The nanobody studied here covers a surface made largely of β-strands on a streptococcal DUF4352 domain-containing protein, whose sequence as used may represent a single domain. The surface takes in a strand near the N terminus, another near the C terminus, and parts of the neighbouring strands and loops. All structures and changes in binding described below come from computation, not experiment.

The target sequence is: MVFDKQAEYTITNVEWTDERNDFDETNPDKVLKVTYNVKNLSDSDLAVGVDIDLFVGGNKMETYPNTNTMGSISPGRSMEGAVQHFGVKGNGKLELEIKPFAAFNEKPAIVAFDAP

The starting nanobody is: QVQLVESGGGVVQPGRSLRLSCAASGSISSINVMGWYRQAPGKQRELVASITISDGSTNYADSVKGRFTISRDNSKNTMYLQMNSLKPEDTAVYYCYALRYEPVSEGLIKLRRYWGQGTQVTVSS

In silico complex, binder last:
Amino acid sequence: MVFDKQAEYTITNVEWTDERNDFDETNPDKVLKVTYNVKNLSDSDLAVGVDIDLFVGGNKMETYPNTNTMGSISPGRSMEGAVQHFGVKGNGKLELEIKPFAAFNEKPAIVAFDAP
Amino acid sequence: QVQLVESGGGVVQPGRSLRLSCAASGSISSINVMGWYRQAPGKQRELVASITISDGSTNYADSVKGRFTISRDNSKNTMYLQMNSLKPEDTAVYYCYALRYEPVSEGLIKLRRYWGQGTQVTVSS
């Protein structure tokens, strides 16, 4: 997915994981691990870790506090193998919403996918 | 649709090498990622390696970094996994996979995942 003059995102994997954070008390039904690459096409720093949301049956899922990628990418640089975990509750259509942080005038890209 | 056919599996001694191949056919022009999963007996299927078609960038599981190399031959729509320094822990069924992005409408993409039938790799002394 290309956001013109902003970023390029590639989802490289979606999978259920049994990995759990023993200090978290939200107790989701399942944890989804999303792996992706992102390239900064802009002339300013690009934030990573705040740009992808998960929706299940139209409801926004919370991030799950396993090891998640947080950082920034300098102009023209890329990050490969970035990871975001989500706690999933309920059932329904699985969609990722992707939008570069600070891309206020652009609509998010929606990526629908079948359960892994 | 997309068809994936693996080959190259077998039985080898520890420390030896194997090369897996995955040939893709069908509606392949919109494949964005190809890669390999493996599943050992009694374990969940896990990602081994992937390659992004547009720029050739790769991703590896920590357990195989430095030993396995994923590559692609664009002219034959074939992906390879070179597996060096094989260990008994690498014993598994290896599955080729592909991610195909299907634009549906403005701002909406369907991500479809395709699997091969699997090829057995056994590493034993």
């Amino acid at each position: 997915m290309v956001f013109d003059k902003q970023a390029e995102y590639t989802i490289t994997n979606v999978e259920w994981t049994d990995e759990r954070n023993d200090f978290d008390e939200t107790n989701p039904d399942k944890v989804l691990k999303v792996t992706y690459n992102v390239k900064n096409l802009s002339d300013s720093d690009l934030a990573v870790g705040v740009d992808i949301d998960l929706f299940v049956g139209g409801n926004k899922m919370e991030t799950y506090p396993n090891t998640n990628t947080m950082g920034s990418i300098s102009p023209g640089r890329s990050m490969e193998g970035a990871v975001q975990h989500f706690g999933v509750k309920g059932n329904g259509k699985l969609e990722l919403e992707i939008k570069p942080f600070a891309a206020f005038n652009e609509k998010p890209a929606i990526v629908a996918f079948d359960a892994p | 649709q997309v068809q994936l056919v693996e080959s190259g599996g077998g039985v080898v001694q520890p420390g030896r090498s194997l090369r897996l191949s995955c040939a893709a056919s069908g509606s392949i022009s919109s494949i964005n990622v190809m890669g390999w999963y493996r599943q050992a007996p009694g374990k969940q299927r896990e990602l081994v390696a992937s390659i992004t078609i547009s720029d050739g960038s790769t991703n590896y599981a920590d357990s195989v970094k430095g030993r396995f190399t994923i590559s692609r031959d664009n002219s034959k729509n074939t992906m390879y996994l070179q597996m060096n320094s094989l260990k008994p822990e690498d014993t598994a069924v290896y599955y080729c996979y592909a991610l195909r992005y299907e634009p549906v409408s403005e701002g909406l993409i369907k991500l479809r995942r395709y699997w091969g039938q699997g090829t057995q790799v056994t590493v034993s002394s």

Residues are numbered sequentially along each chain, without an antibody numbering scheme. In the starting model, the binder's CDR3 runs alongside the target's C-terminal strand, making backbone hydrogen bonds to I110 and A112. Side chains from CDR1, CDR3 and the framework meet target residues I11 to V14, while CDR2 reaches the target's N37 and E80. Each trial mutates the best binder so far, called the parent, and is compared with it.

## Trial 1: positions 33 and 57

With V to K at position 33 and S to K at position 57, the binder is predicted to bind far worse. In the parent, V33 of CDR1 rests against the target's T12, and S57 of CDR2 hydrogen bonds to the target's N37 and touches its E80. The variant has no reliable placement on the target. A long, charged lysine may fit poorly where a compact valine sat, although either mutation could be responsible. The starting design remains the parent.

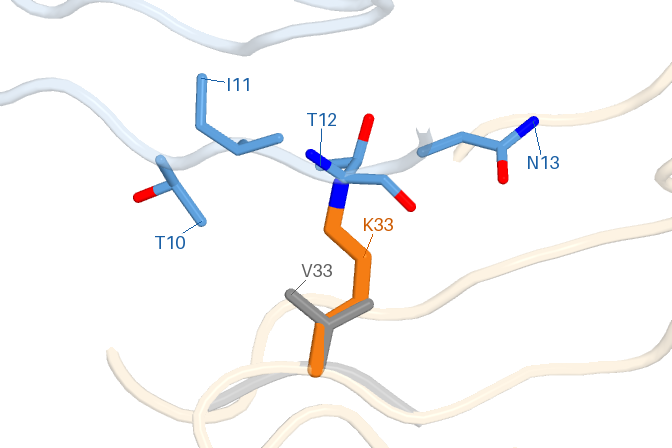
V to K at position 33, laid onto the parent's pose, with the old side chain in gray, the new one in orange and target residues T10 to N13 in blue. Here and below, any dashes link polar atoms that lie close in one sampled model; the description keeps to bonds found in a majority of the models.

## Trial 2: positions 57 and 101

If S to H at position 57 and Y to R at position 101 are introduced, the target is expected to find the binder a much looser partner. Histidine puts a ring in place of the small serine beside the target's N37 and E80. Arginine replaces a CDR3 tyrosine that lies against the target's M1 and hydrogen bonds to the backbone of its I11. No dependable complex emerges, so the effects of added bulk and added charge cannot be separated. Neither mutation is kept.

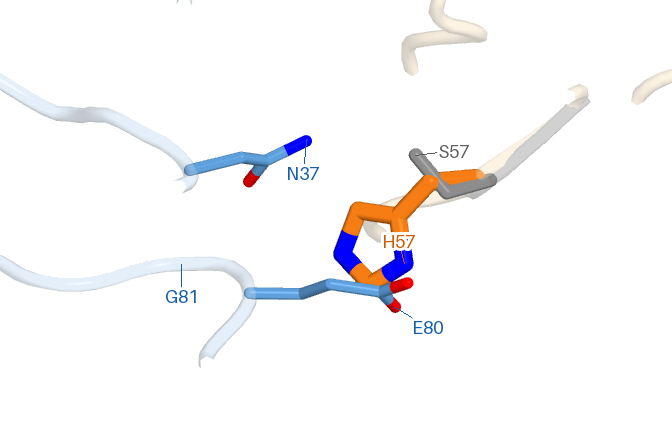
S to H at position 57, laid onto the parent's pose, beside target residues N37, E80 and G81.

## Trial 3: positions 107, 108 and 113

Together, G to S at position 107, L to M at position 108 and R to K at position 113 are expected to improve binding. Each new residue takes over its predecessor's role. S107 keeps the backbone hydrogen bond to the target's I110, and M108 lies against that same isoleucine. K113, still long and positively charged, hydrogen bonds to the target's N13 and the backbone of its V14.

The differences appear elsewhere. The binder's D55 gains a salt bridge to the target's K39, its I109 now touches the target's V111, and its S57 switches hydrogen-bond partner from N37 to E80. This suggests a subtle resettling of the interface that cannot be credited to any one mutation. All three are carried forward.

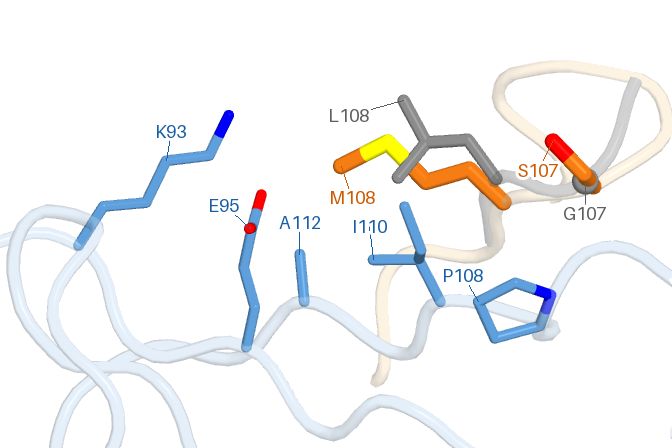
G to S at position 107 and L to M at position 108, with target residues including P108, I110 and A112.

## Trial 4: positions 101, 107 and 113

With Y to T at position 101, S to M at position 107 and K to S at position 113, predicted affinity decreases. M107 keeps its backbone hydrogen bond and adds contact with the target's K107 and A109. However, T101 loses the tyrosine's contacts with the target's M1 and I11, and S113 only grazes the target's D114, giving up the hydrogen bonds to N13 and V14. The binder's D55 salt bridge and S57 contacts with E80 also disappear. The two shorter side chains probably cannot reach their former partners, and the parent is retained.

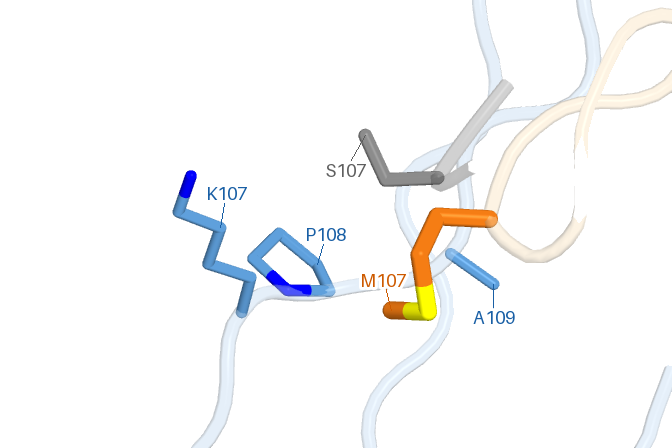
S to M at position 107, with target residues K107, P108 and A109.

## Trial 5: positions 52 and 110

For T to V at position 52 and K to R at position 110, the prediction is tighter binding. Valine resembles threonine in shape but has a methyl group in place of the hydroxyl. Position 52 gives up its hydrogen bond to the target's N37 and settles against T10, while the binder's S57 returns from E80 to N37. R110 only brushes the target's A112 and lacks the lysine's salt bridge to D114. The bridge between the binder's D55 and the target's K39 is also lost.

The gain therefore comes despite the loss of both salt bridges. A snug nonpolar contact with T10 is a possible reason, though the two mutations are not tested apart. Both enter the parent.

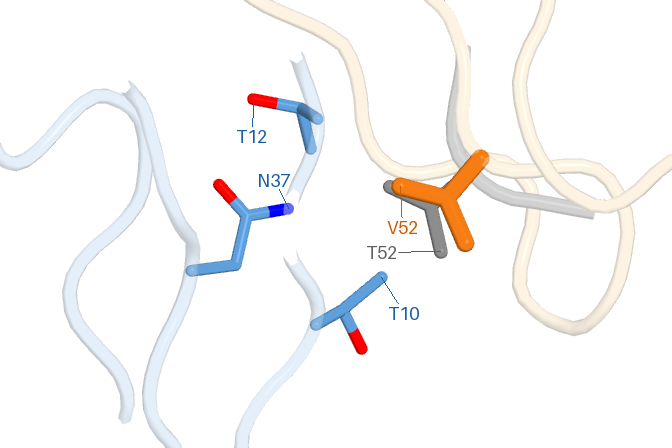
T to V at position 52, with target residues T10, T12 and N37.

## Trial 6: positions 33 and 111

Carrying V to Y at position 33 and L to I at position 111, the binder is modelled as binding far worse. The parent's L111 nestles among the target's I11, V111 and F113 and makes a backbone hydrogen bond to A112. Isoleucine is similarly hydrophobic but branches nearer the backbone, which may spoil that fit. Tyrosine may equally be too large for the valine's place on the target's T12. The variant finds no convincing binding position and is set aside.

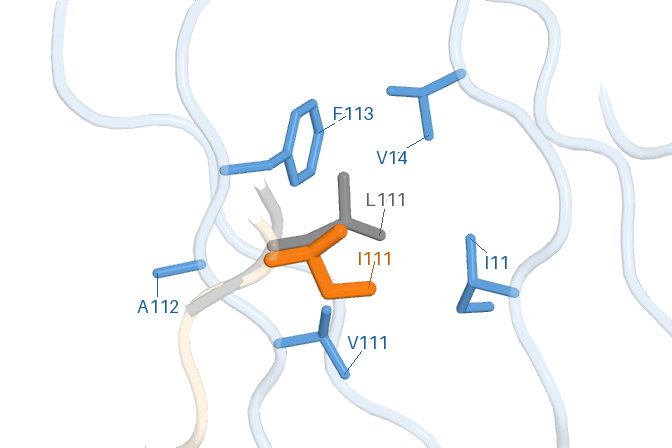
L to I at position 111, with target residues I11, V14, V111, A112 and F113.

## Trial 7: positions 52 and 107

If V to L at position 52 and S to M at position 107 are made, the target is predicted to hold the binder much more loosely. The parent's V52 contact with the target's T10 and S107 backbone bond to its I110 give way to a complex that cannot be placed with confidence. Methionine at 107 was compatible with a bound structure in trial 4, so the longer leucine at 52 is the likelier cause, though that comparison involves a different parent. Both mutations are dropped.

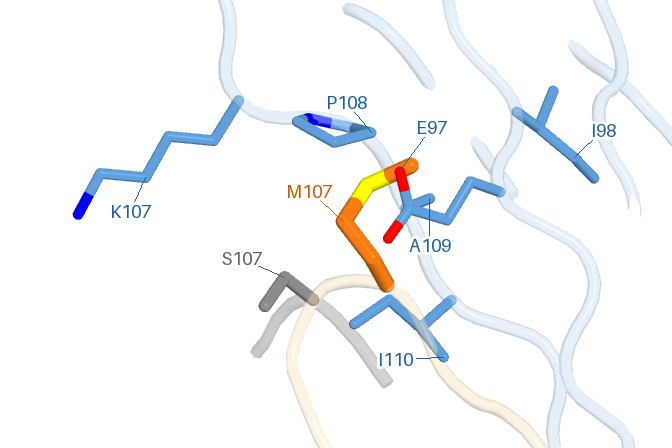
S to M at position 107, laid onto the parent's pose, with target residues including K107 to I110.

## Trial 8: positions 33, 107 and 111

The combination of V to Y at position 33, S to T at position 107 and L to T at position 111 is expected to weaken binding greatly. Again there is no reliable complex to inspect. Threonine at 111 offers a shorter, polar side chain to the target's hydrophobic I11, V111 and F113, and threonine at 107 adds a branch beside the backbone bond to I110. Because tyrosine at 33 recurs from trial 6, crowding at the target's T12 could also account for both results. The parent stands.

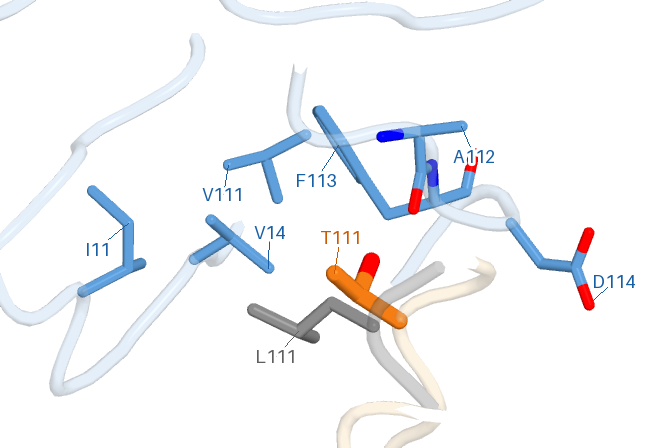
L to T at position 111, laid onto the parent's pose, with target residues including I11, V111 and F113.

## Trial 9: positions 50 and 103

With S to T at position 50 and P to Y at position 103, computed affinity increases. The contacts do not explain this: position 50 only skims the target's T12 as either residue, and position 103 has no persistent contact before or after. Removing a proline might let CDR3 settle differently, but that is conjecture. Both mutations are carried forward.

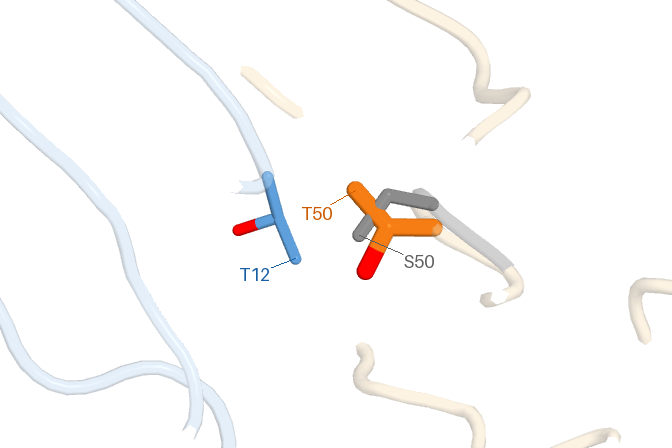
S to T at position 50, beside target residue T12.

## Trial 10: positions 52 and 113

For V to Q at position 52 and K to R at position 113, the prediction is far looser binding, and no trustworthy complex forms. Arginine at 113 made the same hydrogen bonds to the target's N13 and V14 in the starting design as lysine does in the parent. Suspicion therefore falls mainly on the long, polar glutamine replacing valine against the target's T10. Read with trial 7, this suggests little room at position 52. The parent is unchanged.

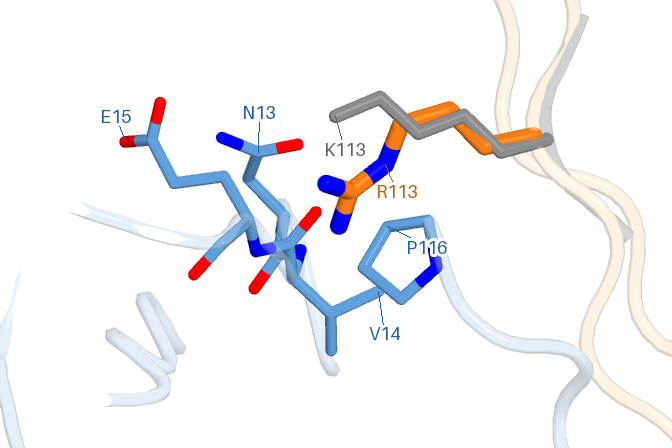
K to R at position 113, laid onto the parent's pose, with target residues N13, V14, E15 and P116.

## Trial 11: positions 101 and 107

With Y to N at position 101 and S to G at position 107, the binder is predicted to bind about as well as the parent. N101 loses the hydrogen bond to the target's I11 backbone, while G107 keeps the bond to I110, which needs no side chain. The binder's R110 gains contact with the target's A112, and its L111 loses contact with F113. The tyrosine thus seems dispensable, at least in this combination. With no clear gain, neither mutation is adopted.

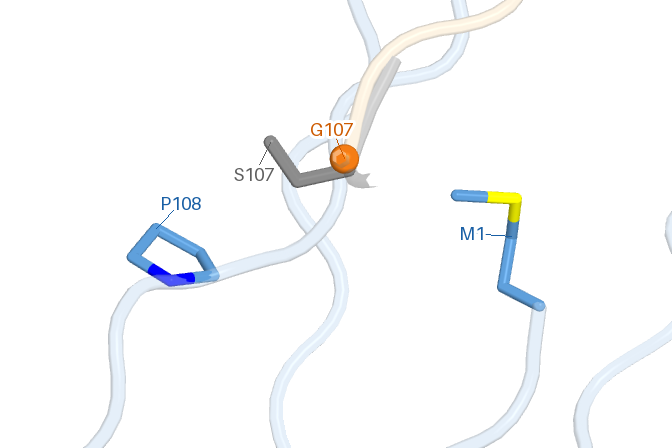
S to G at position 107, with target residues M1 and P108.

## Trial 12: positions 32 and 54

If N to D at position 32 and S to G at position 54 are introduced, the target is expected to find the binder an essentially unchanged partner. Neither position makes lasting contact before or after, which may explain why an added charge and a lost hydroxyl matter so little. A new contact between the binder's W115 and the target's P116 brings no evident benefit, and the parent is kept.

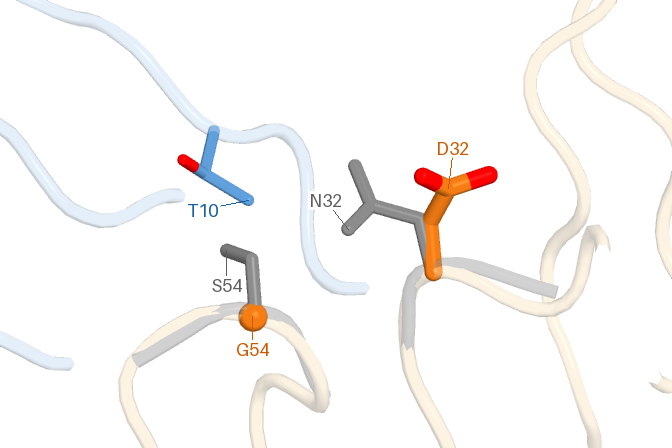
N to D at position 32 and S to G at position 54, with target residue T10.

## Trial 13: positions 97 and 111

Together, Y to D at position 97 and L to V at position 111 are expected to weaken binding sharply. The parent's Y97 hydrogen bonds to the backbone of the target's T12 and lies against N13, whereas D97 has no stable contact. The binder shifts on the target, and its V111 leaves I11, V111, A112 and F113 for a backbone bond to the target's A7 and contact with P100 and F101. The binder's N59 also loses its contact with E80. Shortening two central side chains probably removes what held the original arrangement in place. The variant is discarded.

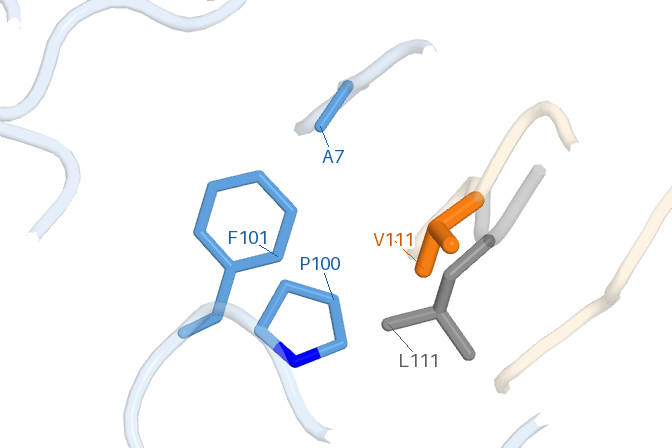
L to V at position 111, with the parent laid onto the new pose, beside target residues A7, P100 and F101.

## Trial 14: positions 109, 110 and 113

With I to V at position 109, R to S at position 110 and K to V at position 113, predicted affinity falls steeply. V109 preserves the contacts with the target's M1 and V111 and the backbone bonds to I110 and A112, and S110 is as marginal a contact as the arginine was. V113, however, has no side-chain donor and loses the hydrogen bonds to the target's N13 and V14. The binder's R112 also loses a salt bridge to D114, and its N59 leaves E80. As in trial 4, the loss at 113 is a plausible contributor, though not an isolated one. None of these mutations is kept.

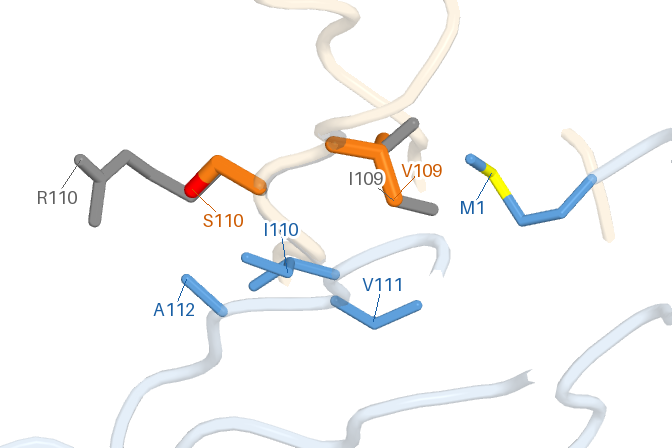
I to V at position 109 and R to S at position 110, with target residues M1, I110, V111 and A112.

## Trial 15: positions 97 and 101

For Y to L at position 97 and Y to D at position 101, the prediction is looser binding. L97 cannot supply the hydrogen bond to the target's T12 backbone and scarcely meets N13, while D101 loses the bond to I11. The binder's Q44 gains a hydrogen bond to the target's D18, but its N59 and L111 lose contact with E80 and F113, respectively. Since asparagine was tolerated at 101, the loss of Y97 seems the likelier cause, although the aspartate's charge may contribute. The parent is retained.

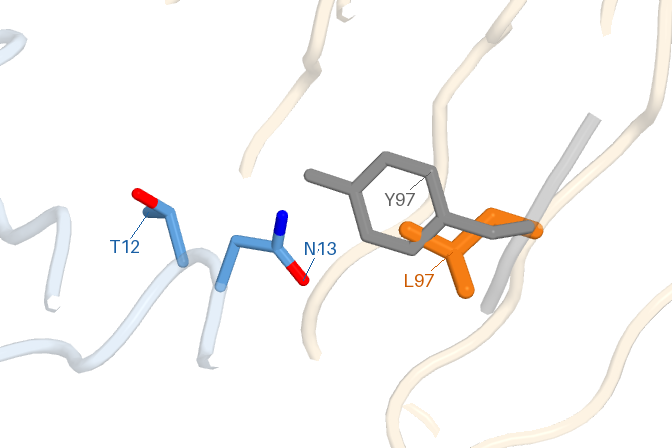
Y to L at position 97, with target residues T12 and N13.

## The resulting design and the target's preferences

The best design overall is that of trial 9, which also carries the mutations of trials 3 and 5. It is predicted to bind far better than the starting nanobody, with moderate confidence in the modelled interface.

Its sequence is: QVQLVESGGGVVQPGRSLRLSCAASGSISSINVMGWYRQAPGKQRELVATIVISDGSTNYADSVKGRFTISRDNSKNTMYLQMNSLKPEDTAVYYCYALRYEYVSESMIRLRKYWGQGTQVTVSS

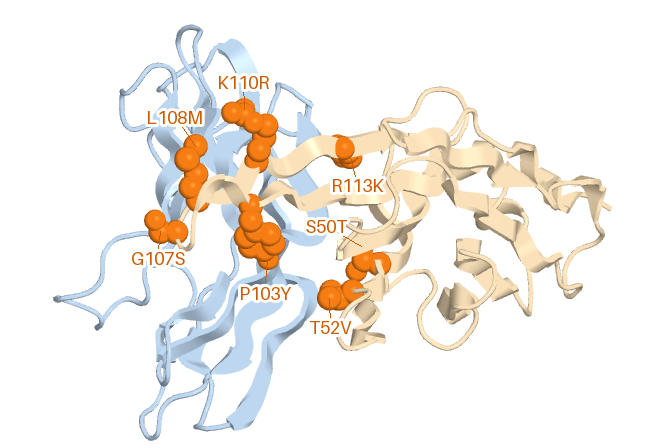
The final complex, with the target in pale blue, the binder in pale orange and side chains that differ from the start as orange spheres.

The predictions favor a binder whose CDR3 pairs with the target's C-terminal strand through the backbone of positions 107, 109 and 111. Hydrophobic side chains accompany this pairing: binder M108 on I110, I109 on M1 and V111, and leucine at 111 among I11, V111 and F113. Along the target's T12 to V14, they favor tyrosine at 97 and a long hydrogen-bond donor, lysine or arginine, at 113. Compact valines at 33 and 52 suit the target's T12 and T10. The binder's L99 on T12, Y37 at N13 and Q44 at D18 also persist from start to finish, but are never varied.

Positions 32, 54, 101 and 107 appear more permissive, and the peripheral salt bridges of positions 55 and 110 can be given up. The predictions disfavor larger side chains at 33 and 52, β-branched replacements for L111, short residues at 113 and loss of the tyrosine at 97. Because every trial combines mutations, these preferences are inferences from recurring patterns.